The target is a PqqD family protein, or possibly one domain of it, from a Gemmatimonadales bacterium. The binder, an antibody Fv, meets it at a site of helices and loops.

Target sequence: MGSSTVYSRVPGIEVAPMQGESILFDPTTNRFCLLNDTAAAVWEHLANPATIEQISAELLIHFEAPAPAQVEQDVRAALEQFIELAFVAPEVAA

Starting antibody: VH: EVQLQQSGAELVKPGASVKLSCTSSGFSLTDSIIQWVKQRPEEGLEWIGRIDLKTNSIKYDPKFQGKATITVDTSSNTAYLQLNSLTSEDTALYYCTRLDVDPGDILHYWGQGTLVTVSA VL: DIQMTQSPASLSASVGETVTITCRASGNIANLLSWFQQKQGKSPQLLVYSASRLADGVPSRFSGSGSGTQYSLKINSLQPEDFGTYYCQHLRGSPRTFGGGTKLEIK

Structure prediction before any mutation:
């Protein structure tokens, strides 16, 4: 995954609460994903298209997340999972 | 282009309060961070605090907790710094800064500064 | 709270020389470090962000480097307009403290 690549939500993915957490659900494929805190933050940030660098900077600057090296790794992992499920797609960088 | 216009100089007595303003032009403050910075004459920069419009959170340096209050009016793109219980140690130039976190960029913008003079 | 230690506090150099200013953070700031130049009577201006990226319009004789807790600003081939005071600031967490500044005087 390149840091300059822009990622965006695939349309039609639904969010449902589940006992203090959230689930993403695609009603057309019946795929779902339970969101941990990092994945939820990544998903929320992708309300607008964003790069890994922008998402990571948001977590560090706006949310003041601890463990900076782990933040980028966790963002990459969440995006990889979302792409595998077809919840997020890469775009040409804007 | 982004420009930050700060309110005019203040001459105030000890014990009073003052409220400084910082208006952003060029584009909306949405998702920006507004910071306030103190600089006493011939001295360095001291970070006072910031308001984060993306997370709706406000943070202060502990040295300014209780001294400073940061607010914002998003409809007018104006941030405010209120300083309470003024003393001679509060005589300084006060800057607002705007921080935008964009793809690949972390952009800093500075206002022109507002001089506050506390004099008996 | 992360504290920034900037050195030297003052520095004299001649036009054409190369100088280096350093900032040390008391904890890892993940390259979230900006460098500013403040000329007498003026607001600070951004030179470098994200430790090593030049702001638009900044001459290429300026460069930033470093990682973790140690960062540097290098000015190659000093020009008369480079004198002033330089500050670093970190953006990791709060408070977002500044270094103490380096006053650069041209001999």
């Amino acid at each position: 995954m390149g840091s300059s690549t822009v990622y965006s939500r695939v349309p039609g993915i639904e969010v449902a609460p589940m006992q203090g957490e959230s689930i993403l659900f695609d009603p057309t494929t019946n795929r779902f994903c339970l969101l941990n805190d990092t994945a939820a933050a990544v998903w929320e940030h992708l309300a607008n298209p964003a790069t890994i660098e922008q998402i990571s900077a948001e977590l560090l600057i706006h949310f003041e997340a601890p463990a900076p090296a782990q933040v980028e790794q966790d963002v990459r992992a969440a995006l990889e999972q979302f792409i595998e499920l077809a919840f997020v797609a890469p775009e040409v960088a804007a | 282009e982004v420009q930050l216009q700060q309110s005019g100089a203040e001459l105030v007595k000890p014990g009073a309060s003052v409220k400084l303003s910082c208006t952003s032009s060029g584009f909306s403050l949405t998702d920006s961070i507004i910071q306030w910075v103190k600089q006493r004459p011939e001295e360095g920069l001291e970070w006072i605090g910031r308001i984060d419009l993306k997370t709706n959170s406000i943070k202060y340096d502990p040295k300014f907790q209780g001294k400073a209050t940061i607010t914002v009016d998003t409809s007018s793109n104006t941030a405010y710094l209120q300083l309470n219980s003024l003393t001679s140690e509060d005589t300084a130039l006060y800057y607002c800064t705007r921080l935008d976190v964009d793809p690949g960029d972390i952009l800093h913008y500075w206002g022109q500064g507002t001089l506050v003079t506390v004099s008996a | 709270d992360i504290q920034m230690t900037q050195s030297p506090a003052s520095l004299s150099a001649s036009v054409g020389e190369t100088v280096t200013i350093t900032c040390r953070a008391s904890g890892n700031i993940a390259n979230l470090l900006s460098w500013f130049q403040q000329k007498q009577g003026k607001s600070p201006q951004l030179l470098v962000y994200s430790a090593s990226r030049l702001a638009d319009g900044v001459p290429s004789r300026f460069s930033g480097s470093g990682s973790g807790t140690q960062y540097s600003l290098k000015i190659n081939s000093l020009q008369p307009e480079d004198f002033g005071t330089y500050y670093c600031q970190h953006l990791r967490g709060s408070p977002r403290t500044f270094g103490g500044g380096t006053k650069l005087e041209i001999k």

Numbering runs sequentially along each chain, without an antibody numbering scheme. The site includes target Glu58, Leu60, Ile61 and His62 on one helix, Phe63 to Ala65 in the following loop, and Pro68 and Ala69 on the next helix. Every effect described here rests on a model's assessment of a predicted structure, and neither structures nor outcomes were measured.

## Mutant 1

What do heavy-chain Gly104→Tyr and light-chain Gly93→Arg do to the starting design?

Result: Predicted binding hardly changes, so the start remains the running best. Arg93 packs against target Glu64, which glycine only grazed, while Tyr104 just brushes target Gln54. The loss of light-chain Arg53's salt bridge to target Glu53 may offset any gain.

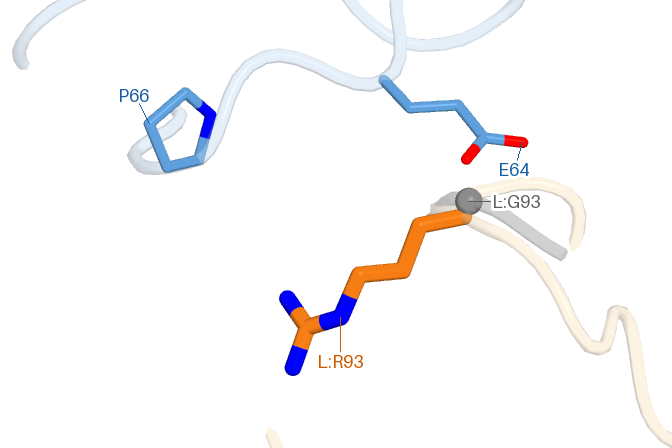
Light-chain Gly93→Arg near target Glu64 and Pro66, with the old side chain gray, the new one orange and target residues blue. The close-ups each come from a single predicted structure, whose polar contacts are dashed; the description keeps to bonds found in a majority of the models.

## Mutant 2

How does heavy-chain Ile33→Tyr fare alongside light-chain Asn28→Met?

Result: The mutant is less likely to bind, by the model, and is dropped. Ile33 lay against target His62, and Asn28 skimmed target Pro68. Tyrosine may crowd the histidine, but the mutant has no reliable predicted pose to show this.

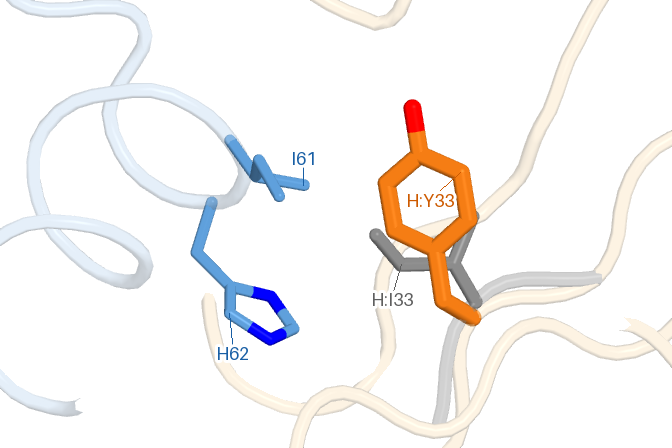
Heavy-chain Ile33→Tyr, overlaid on the earlier pose, with target Ile61 and His62.

## Mutant 3

What follows from light-chain Ala30→Tyr and Arg92→Leu?

Result: The pair is expected to help, giving a new running best. Both old residues packed only on target Pro68. Tyr30 now covers target Leu60, Pro68 and Ala69, and Leu92 covers Leu60 and Pro68. An aromatic ring and a branched hydrocarbon probably bury this nonpolar patch better than a methyl group and a charged side chain.

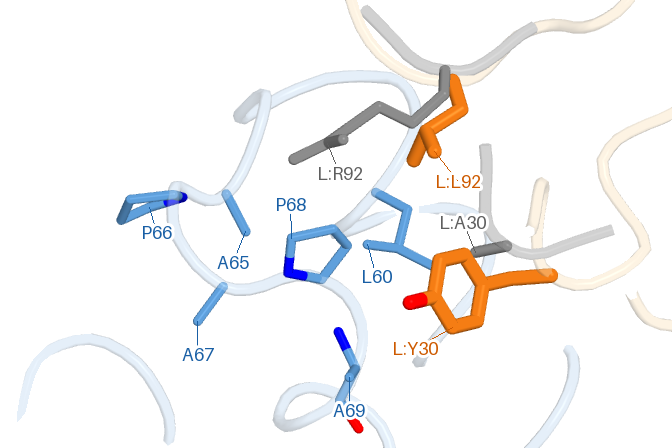
Light-chain Ala30→Tyr and Arg92→Leu beside target Leu60, Pro68 and Ala69.

## Mutant 4

How do heavy-chain Val101→Thr and Asp102→Lys combine with light-chain Gly93→Val?

Result: By the model, binding becomes more likely, and all three carry forward. Val101 packed on target Glu58, Ile61 and His62. Threonine, similar in shape, keeps the Ile61 contact and hydrogen-bonds to the other two. Lys102 replaces an aspartate that had no steady contact, and although it only grazes Glu58, its charge may suit that acidic neighbor. Val93, like glycine, is marginal to target Glu64.

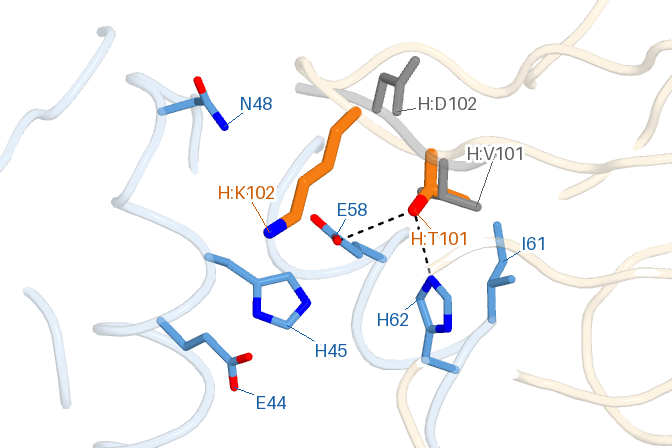
Heavy-chain Val101→Thr and Asp102→Lys near target Glu58, Ile61 and His62.

## Mutant 5

What is the effect of heavy-chain Asp52→Ser, Lys59→Arg and Gly104→Leu?

Result: Expected binding is about the same, and the running best stands. Ser52 gives up aspartate's hydrogen bond and packing with target His62, while Leu104 adds packing on target Ala50 and Gln54, so the changes may cancel. Arg59 only skirts target Glu64, as lysine did.

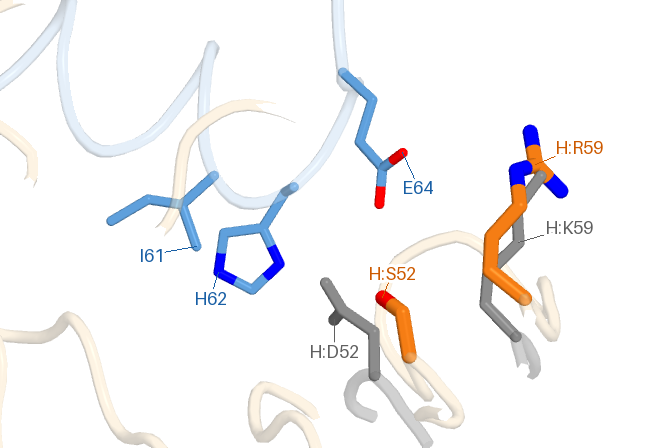
Heavy-chain Asp52→Ser and Lys59→Arg near target His62 and Glu64.

## Mutant 6

What happens with heavy-chain Asp31→Glu plus light-chain Tyr30→Ser and Leu91→Ala?

Result: These mutations are expected to hurt badly and are discarded. No dependable pose emerges. Tyr30 covered target Pro68 and Ala69, and Leu91 met target Ile61, so shrinking both plausibly removes nonpolar packing. Asp31 had only brushed target His62.

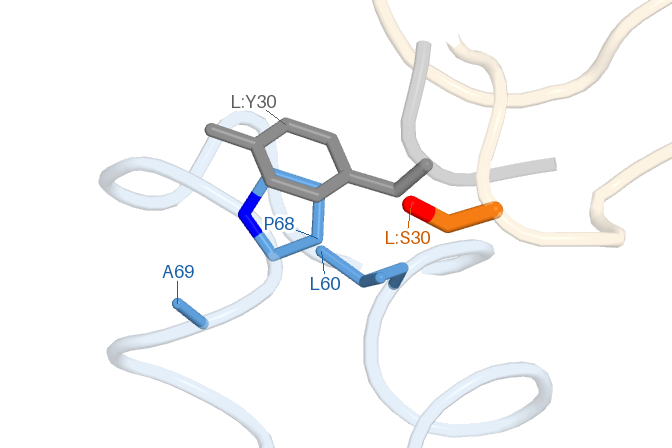
Light-chain Tyr30→Ser with target Leu60, Pro68 and Ala69.

## Mutant 7

Where do heavy-chain Arg50→Gln and Ile106→Thr, with light-chain Tyr30→Arg, leave the design?

Result: It is less likely to bind, by the model, so none is kept. Neutral Gln50 loses the salt bridge to target Glu64, and the smaller Thr106 nearly loses touch with target Ile61. Arg30 still packs on target Pro68 and Ala69 and adds a salt bridge to target Glu72, apparently too little compensation.

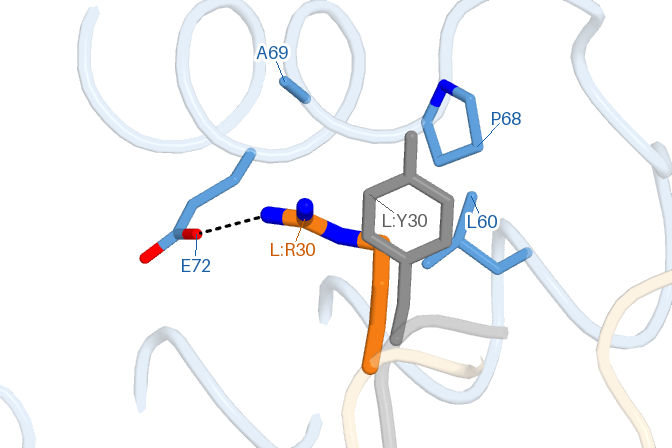
Light-chain Tyr30→Arg with target Pro68, Ala69 and Glu72.

## Mutant 8

What comes of heavy-chain Asp52→Gly with light-chain Arg96→Leu?

Result: The model makes binding far less likely, and both are rejected. Asp52 hydrogen-bonded to target His62. Arg96 packed on target Ile61, hydrogen-bonded to its backbone and formed a salt bridge with target Glu64. Neither replacement side chain can make those polar bonds, but without a trustworthy pose the cause is uncertain.

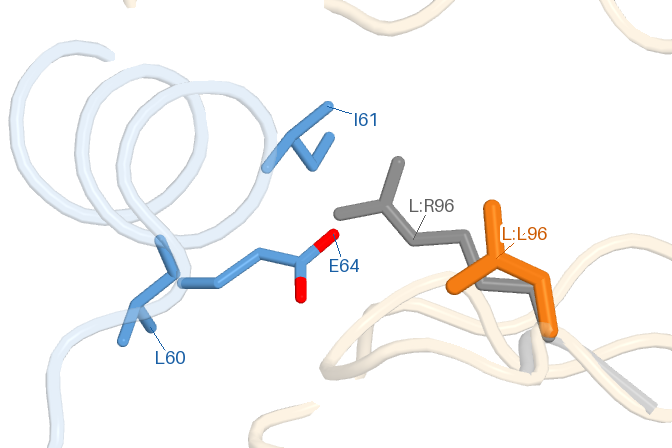
Light-chain Arg96→Leu, overlaid on the earlier pose, with target Ile61 and Glu64.

## Mutant 9

How do heavy-chain Thr55→Ser and Thr101→Val perform with light-chain Tyr30→Glu?

Result: The set is expected to hurt and is left behind. Lacking a hydroxyl, Val101 forfeits the hydrogen bonds to target Glu58 and His62. Glu30 packs on target Leu60 and Pro68 but leaves Ala69, placing a charge on a nonpolar patch. Ser55 stays on target Phe63 and trades His62 packing for a hydrogen bond to that residue's backbone.

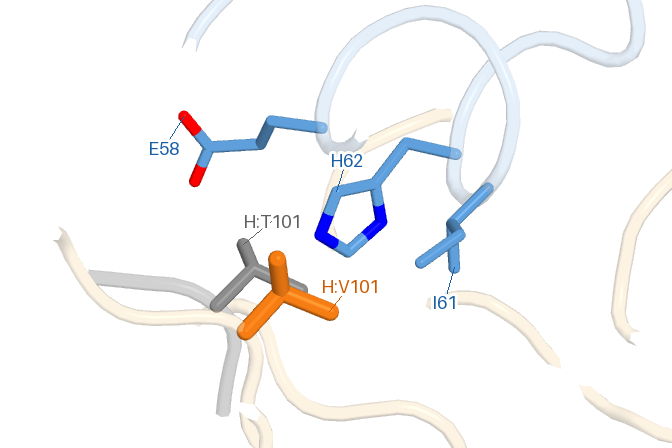
Heavy-chain Thr101→Val with target Glu58, Ile61 and His62.

## Mutant 10

What do heavy-chain Arg50→Tyr, Thr55→Phe and Leu99→Tyr bring?

Result: Binding is less likely, by the model, and the running best holds. Tyr50 replaces the salt bridge to target Glu64 with a hydrogen bond, probably a poorer match for a carboxylate. Phe55 packs on target His62 and Phe63, as threonine already did. Tyr99 loses leucine's faint contact with target Ile61.

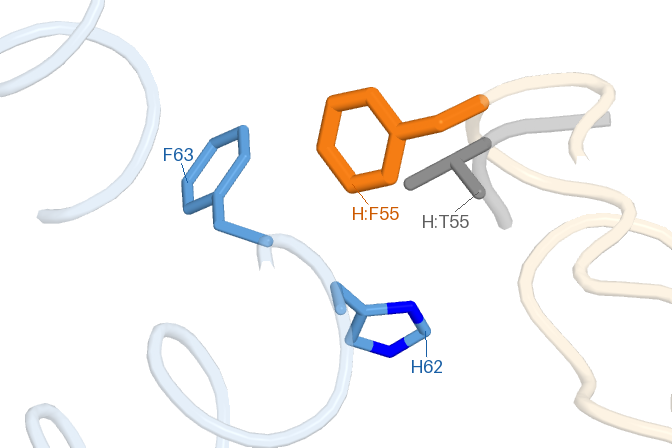
Heavy-chain Thr55→Phe beside target His62 and Phe63.

## Mutant 11

How does the design respond to heavy-chain Lys54→Arg and Lys102→Thr with light-chain Leu92→Arg?

Result: A large drop in predicted binding rules this mutant out. Arg54 stays on target His62, adding a hydrogen bond to target His45 and a salt bridge to target Glu58, while Thr102 loses lysine's slight Glu58 contact. Arg92 reaches target Pro68 and the Ala65 backbone but leaves Leu60, and light-chain Tyr30 slips off target Ala69. Lost nonpolar packing may outweigh the new polar bonds.

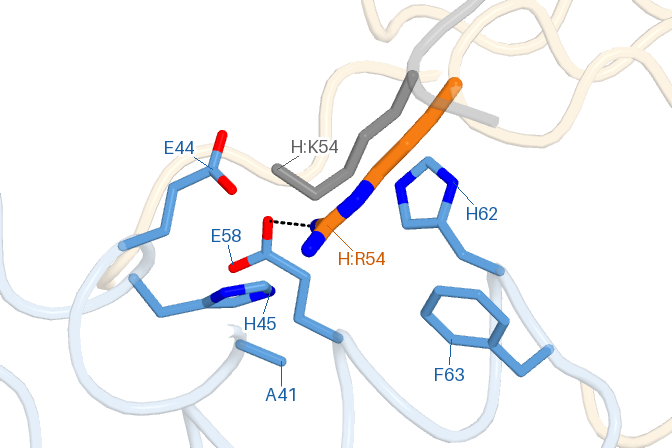
Heavy-chain Lys54→Arg with target His45, Glu58 and His62.

## Mutant 12

What do light-chain Tyr30→His and Leu32→Tyr change?

Result: They are expected to hurt considerably, and neither is retained. His30 keeps target Pro68 but loses Ala69. Leu32 lay across target Ala57, Leu60 and Ile61, whereas Tyr32 exchanges Ile61 for Pro68, perhaps because its ring is too long for leucine's space.

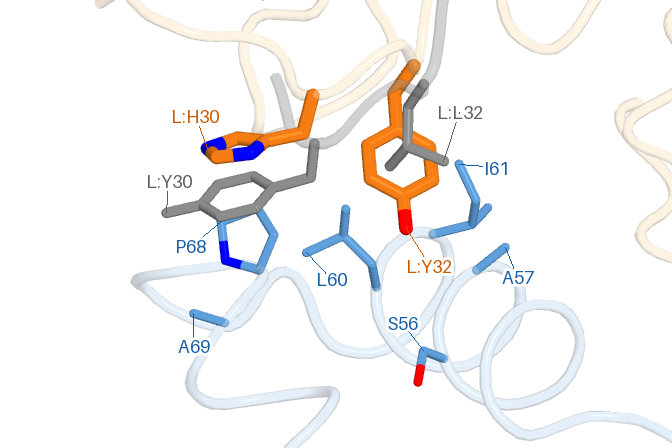
Light-chain Tyr30→His and Leu32→Tyr near target Ala57, Leu60, Ile61, Pro68 and Ala69.

## Mutant 13

What happens when heavy-chain Arg50→His joins light-chain Leu32→Val?

Result: The model rates this mutant less likely to bind, so it is set aside. The shorter His50 makes no salt bridge to target Glu64. Val32 keeps leucine's target partners, Ala57, Leu60 and Ile61, but heavy-chain Thr101 and light-chain Arg96 stop packing on Ile61, suggesting a shifted fit.

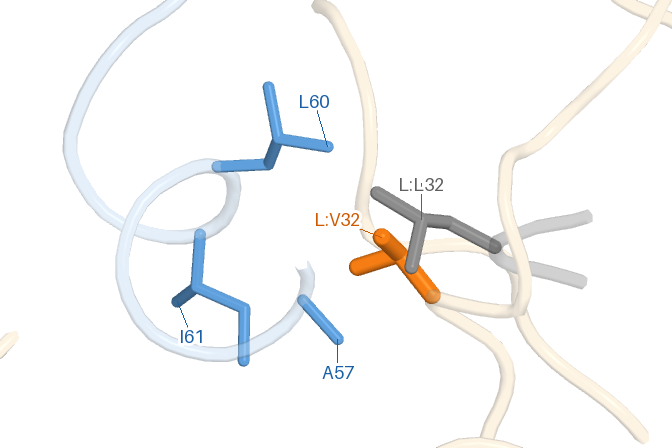
Light-chain Leu32→Val with target Ala57, Leu60 and Ile61.

## Mutant 14

How do light-chain Leu32→Ile and Ser94→Pro fare?

Result: The pair is expected to hurt, leaving the running best unchanged. Ile32 keeps leucine's contacts. Proline, with no hydroxyl or backbone NH, loses serine's side-chain and backbone hydrogen bonds to target Glu64. The Glu64 salt bridge also passes from heavy-chain Arg50 to Lys59, and light-chain Leu91 and Arg96 lose their packing on target Ile61.

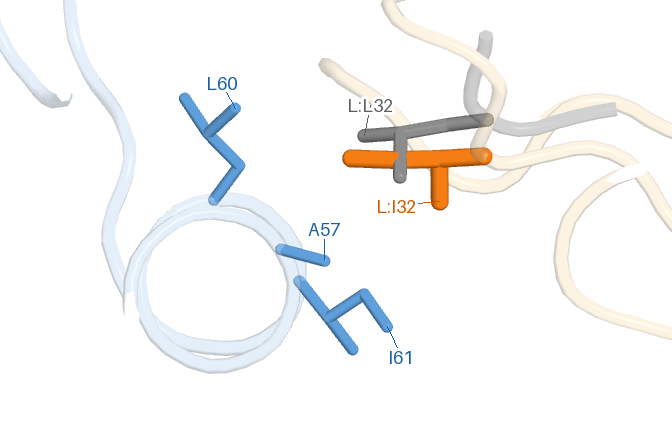
Light-chain Leu32→Ile with target Ala57, Leu60 and Ile61.

## Mutant 15

What is the outcome of light-chain Val93→Asn and Arg96→Trp?

Result: This mutant is more likely to bind, by the model, and becomes the running best. Where valine only grazed target Glu64, Asn93 packs against it and hydrogen-bonds to the target Ala65 backbone. Trp96 gives up arginine's Glu64 salt bridge and its bond to the target Ile61 backbone, but still packs on Ile61. The broad ring may suit that nonpolar side chain, while heavy-chain Arg50 still balances Glu64's charge.

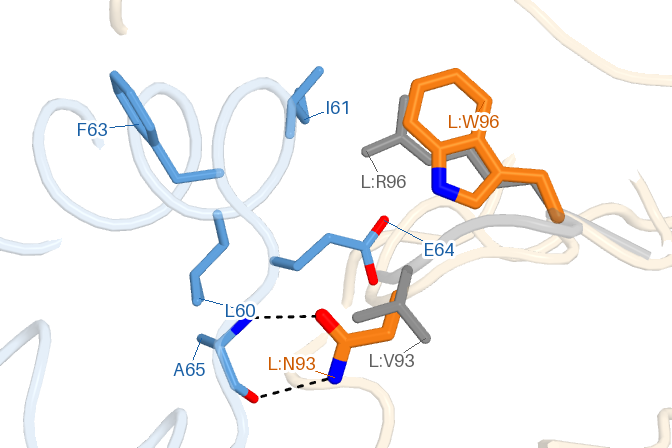
Light-chain Val93→Asn and Arg96→Trp near target Ile61, Glu64 and Ala65.

## Mutant 16

What do heavy-chain Asp52→Gln and light-chain Tyr30→Arg do together?

Result: Binding becomes much less likely, by the model, and neither is adopted. The mutations alter the hydrogen-bond partner of target His62 and remove the ring over target Pro68 and Ala69. The pose is too uncertain to say which matters more.

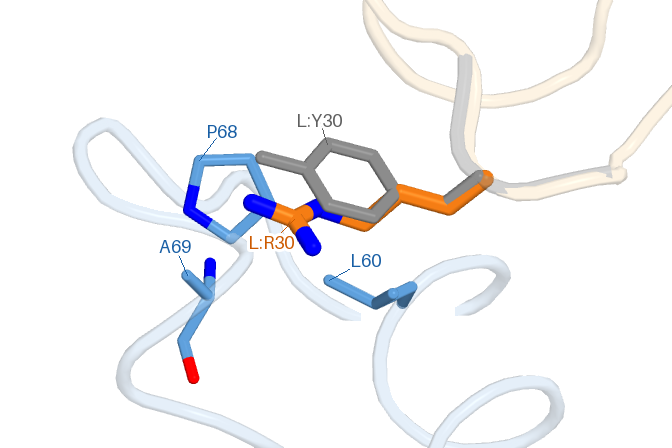
Light-chain Tyr30→Arg, overlaid on the earlier pose, with target Leu60, Pro68 and Ala69.

## What the predictions favor

Mutant 15 is the overall best. Relative to the start, it carries heavy-chain Val101→Thr and Asp102→Lys, and light-chain Ala30→Tyr, Arg92→Leu, Gly93→Asn and Arg96→Trp. The model finds it far more likely to bind, with moderate confidence in its interface.

Final antibody: VH: EVQLQQSGAELVKPGASVKLSCTSSGFSLTDSIIQWVKQRPEEGLEWIGRIDLKTNSIKYDPKFQGKATITVDTSSNTAYLQLNSLTSEDTALYYCTRLDTKPGDILHYWGQGTLVTVSA VL: DIQMTQSPASLSASVGETVTITCRASGNIYNLLSWFQQKQGKSPQLLVYSASRLADGVPSRFSGSGSGTQYSLKINSLQPEDFGTYYCQHLLNSPWTFGGGTKLEIK

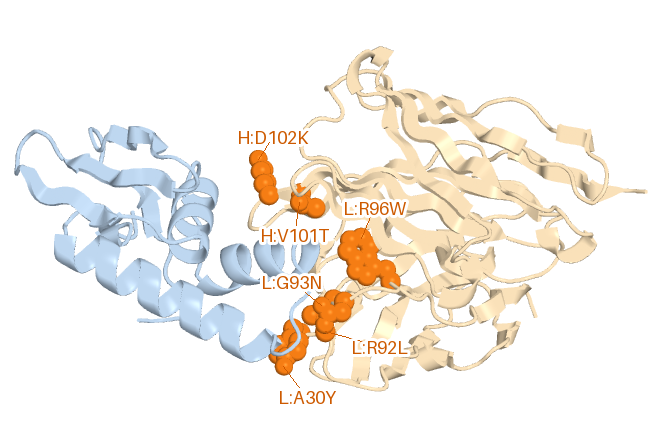
The final complex, with the target pale blue, the binder pale orange and side chains that differ from the start as orange spheres.

Mutations always came in groups, so preferences at single positions are inferences. The predictions favor nonpolar cover for target Leu60, Ile61, Pro68 and Ala69, supplied by light-chain Tyr30, Leu32, Leu92 and Trp96 and heavy-chain Ile106.

Around that patch, they favor well-placed polar partners. Heavy-chain Thr101 offers a small hydroxyl side chain to target Glu58 and His62. Heavy-chain Asp52 also hydrogen-bonds to His62, though serine was tolerated there in one combination. Target Glu64 appears to want the long, positive heavy-chain Arg50 and the hydrogen bonds of light-chain Ser94, with light-chain Asn93 reaching the neighboring backbone.

The predictions argue against small or charged residues at light-chain 30, arginine at light-chain 92, proline at light-chain 94, and replacing light-chain Leu32 or heavy-chain Arg50. Bulk at heavy-chain 104 shows no clear benefit, and extra salt bridges are best avoided when they come at the cost of nonpolar packing.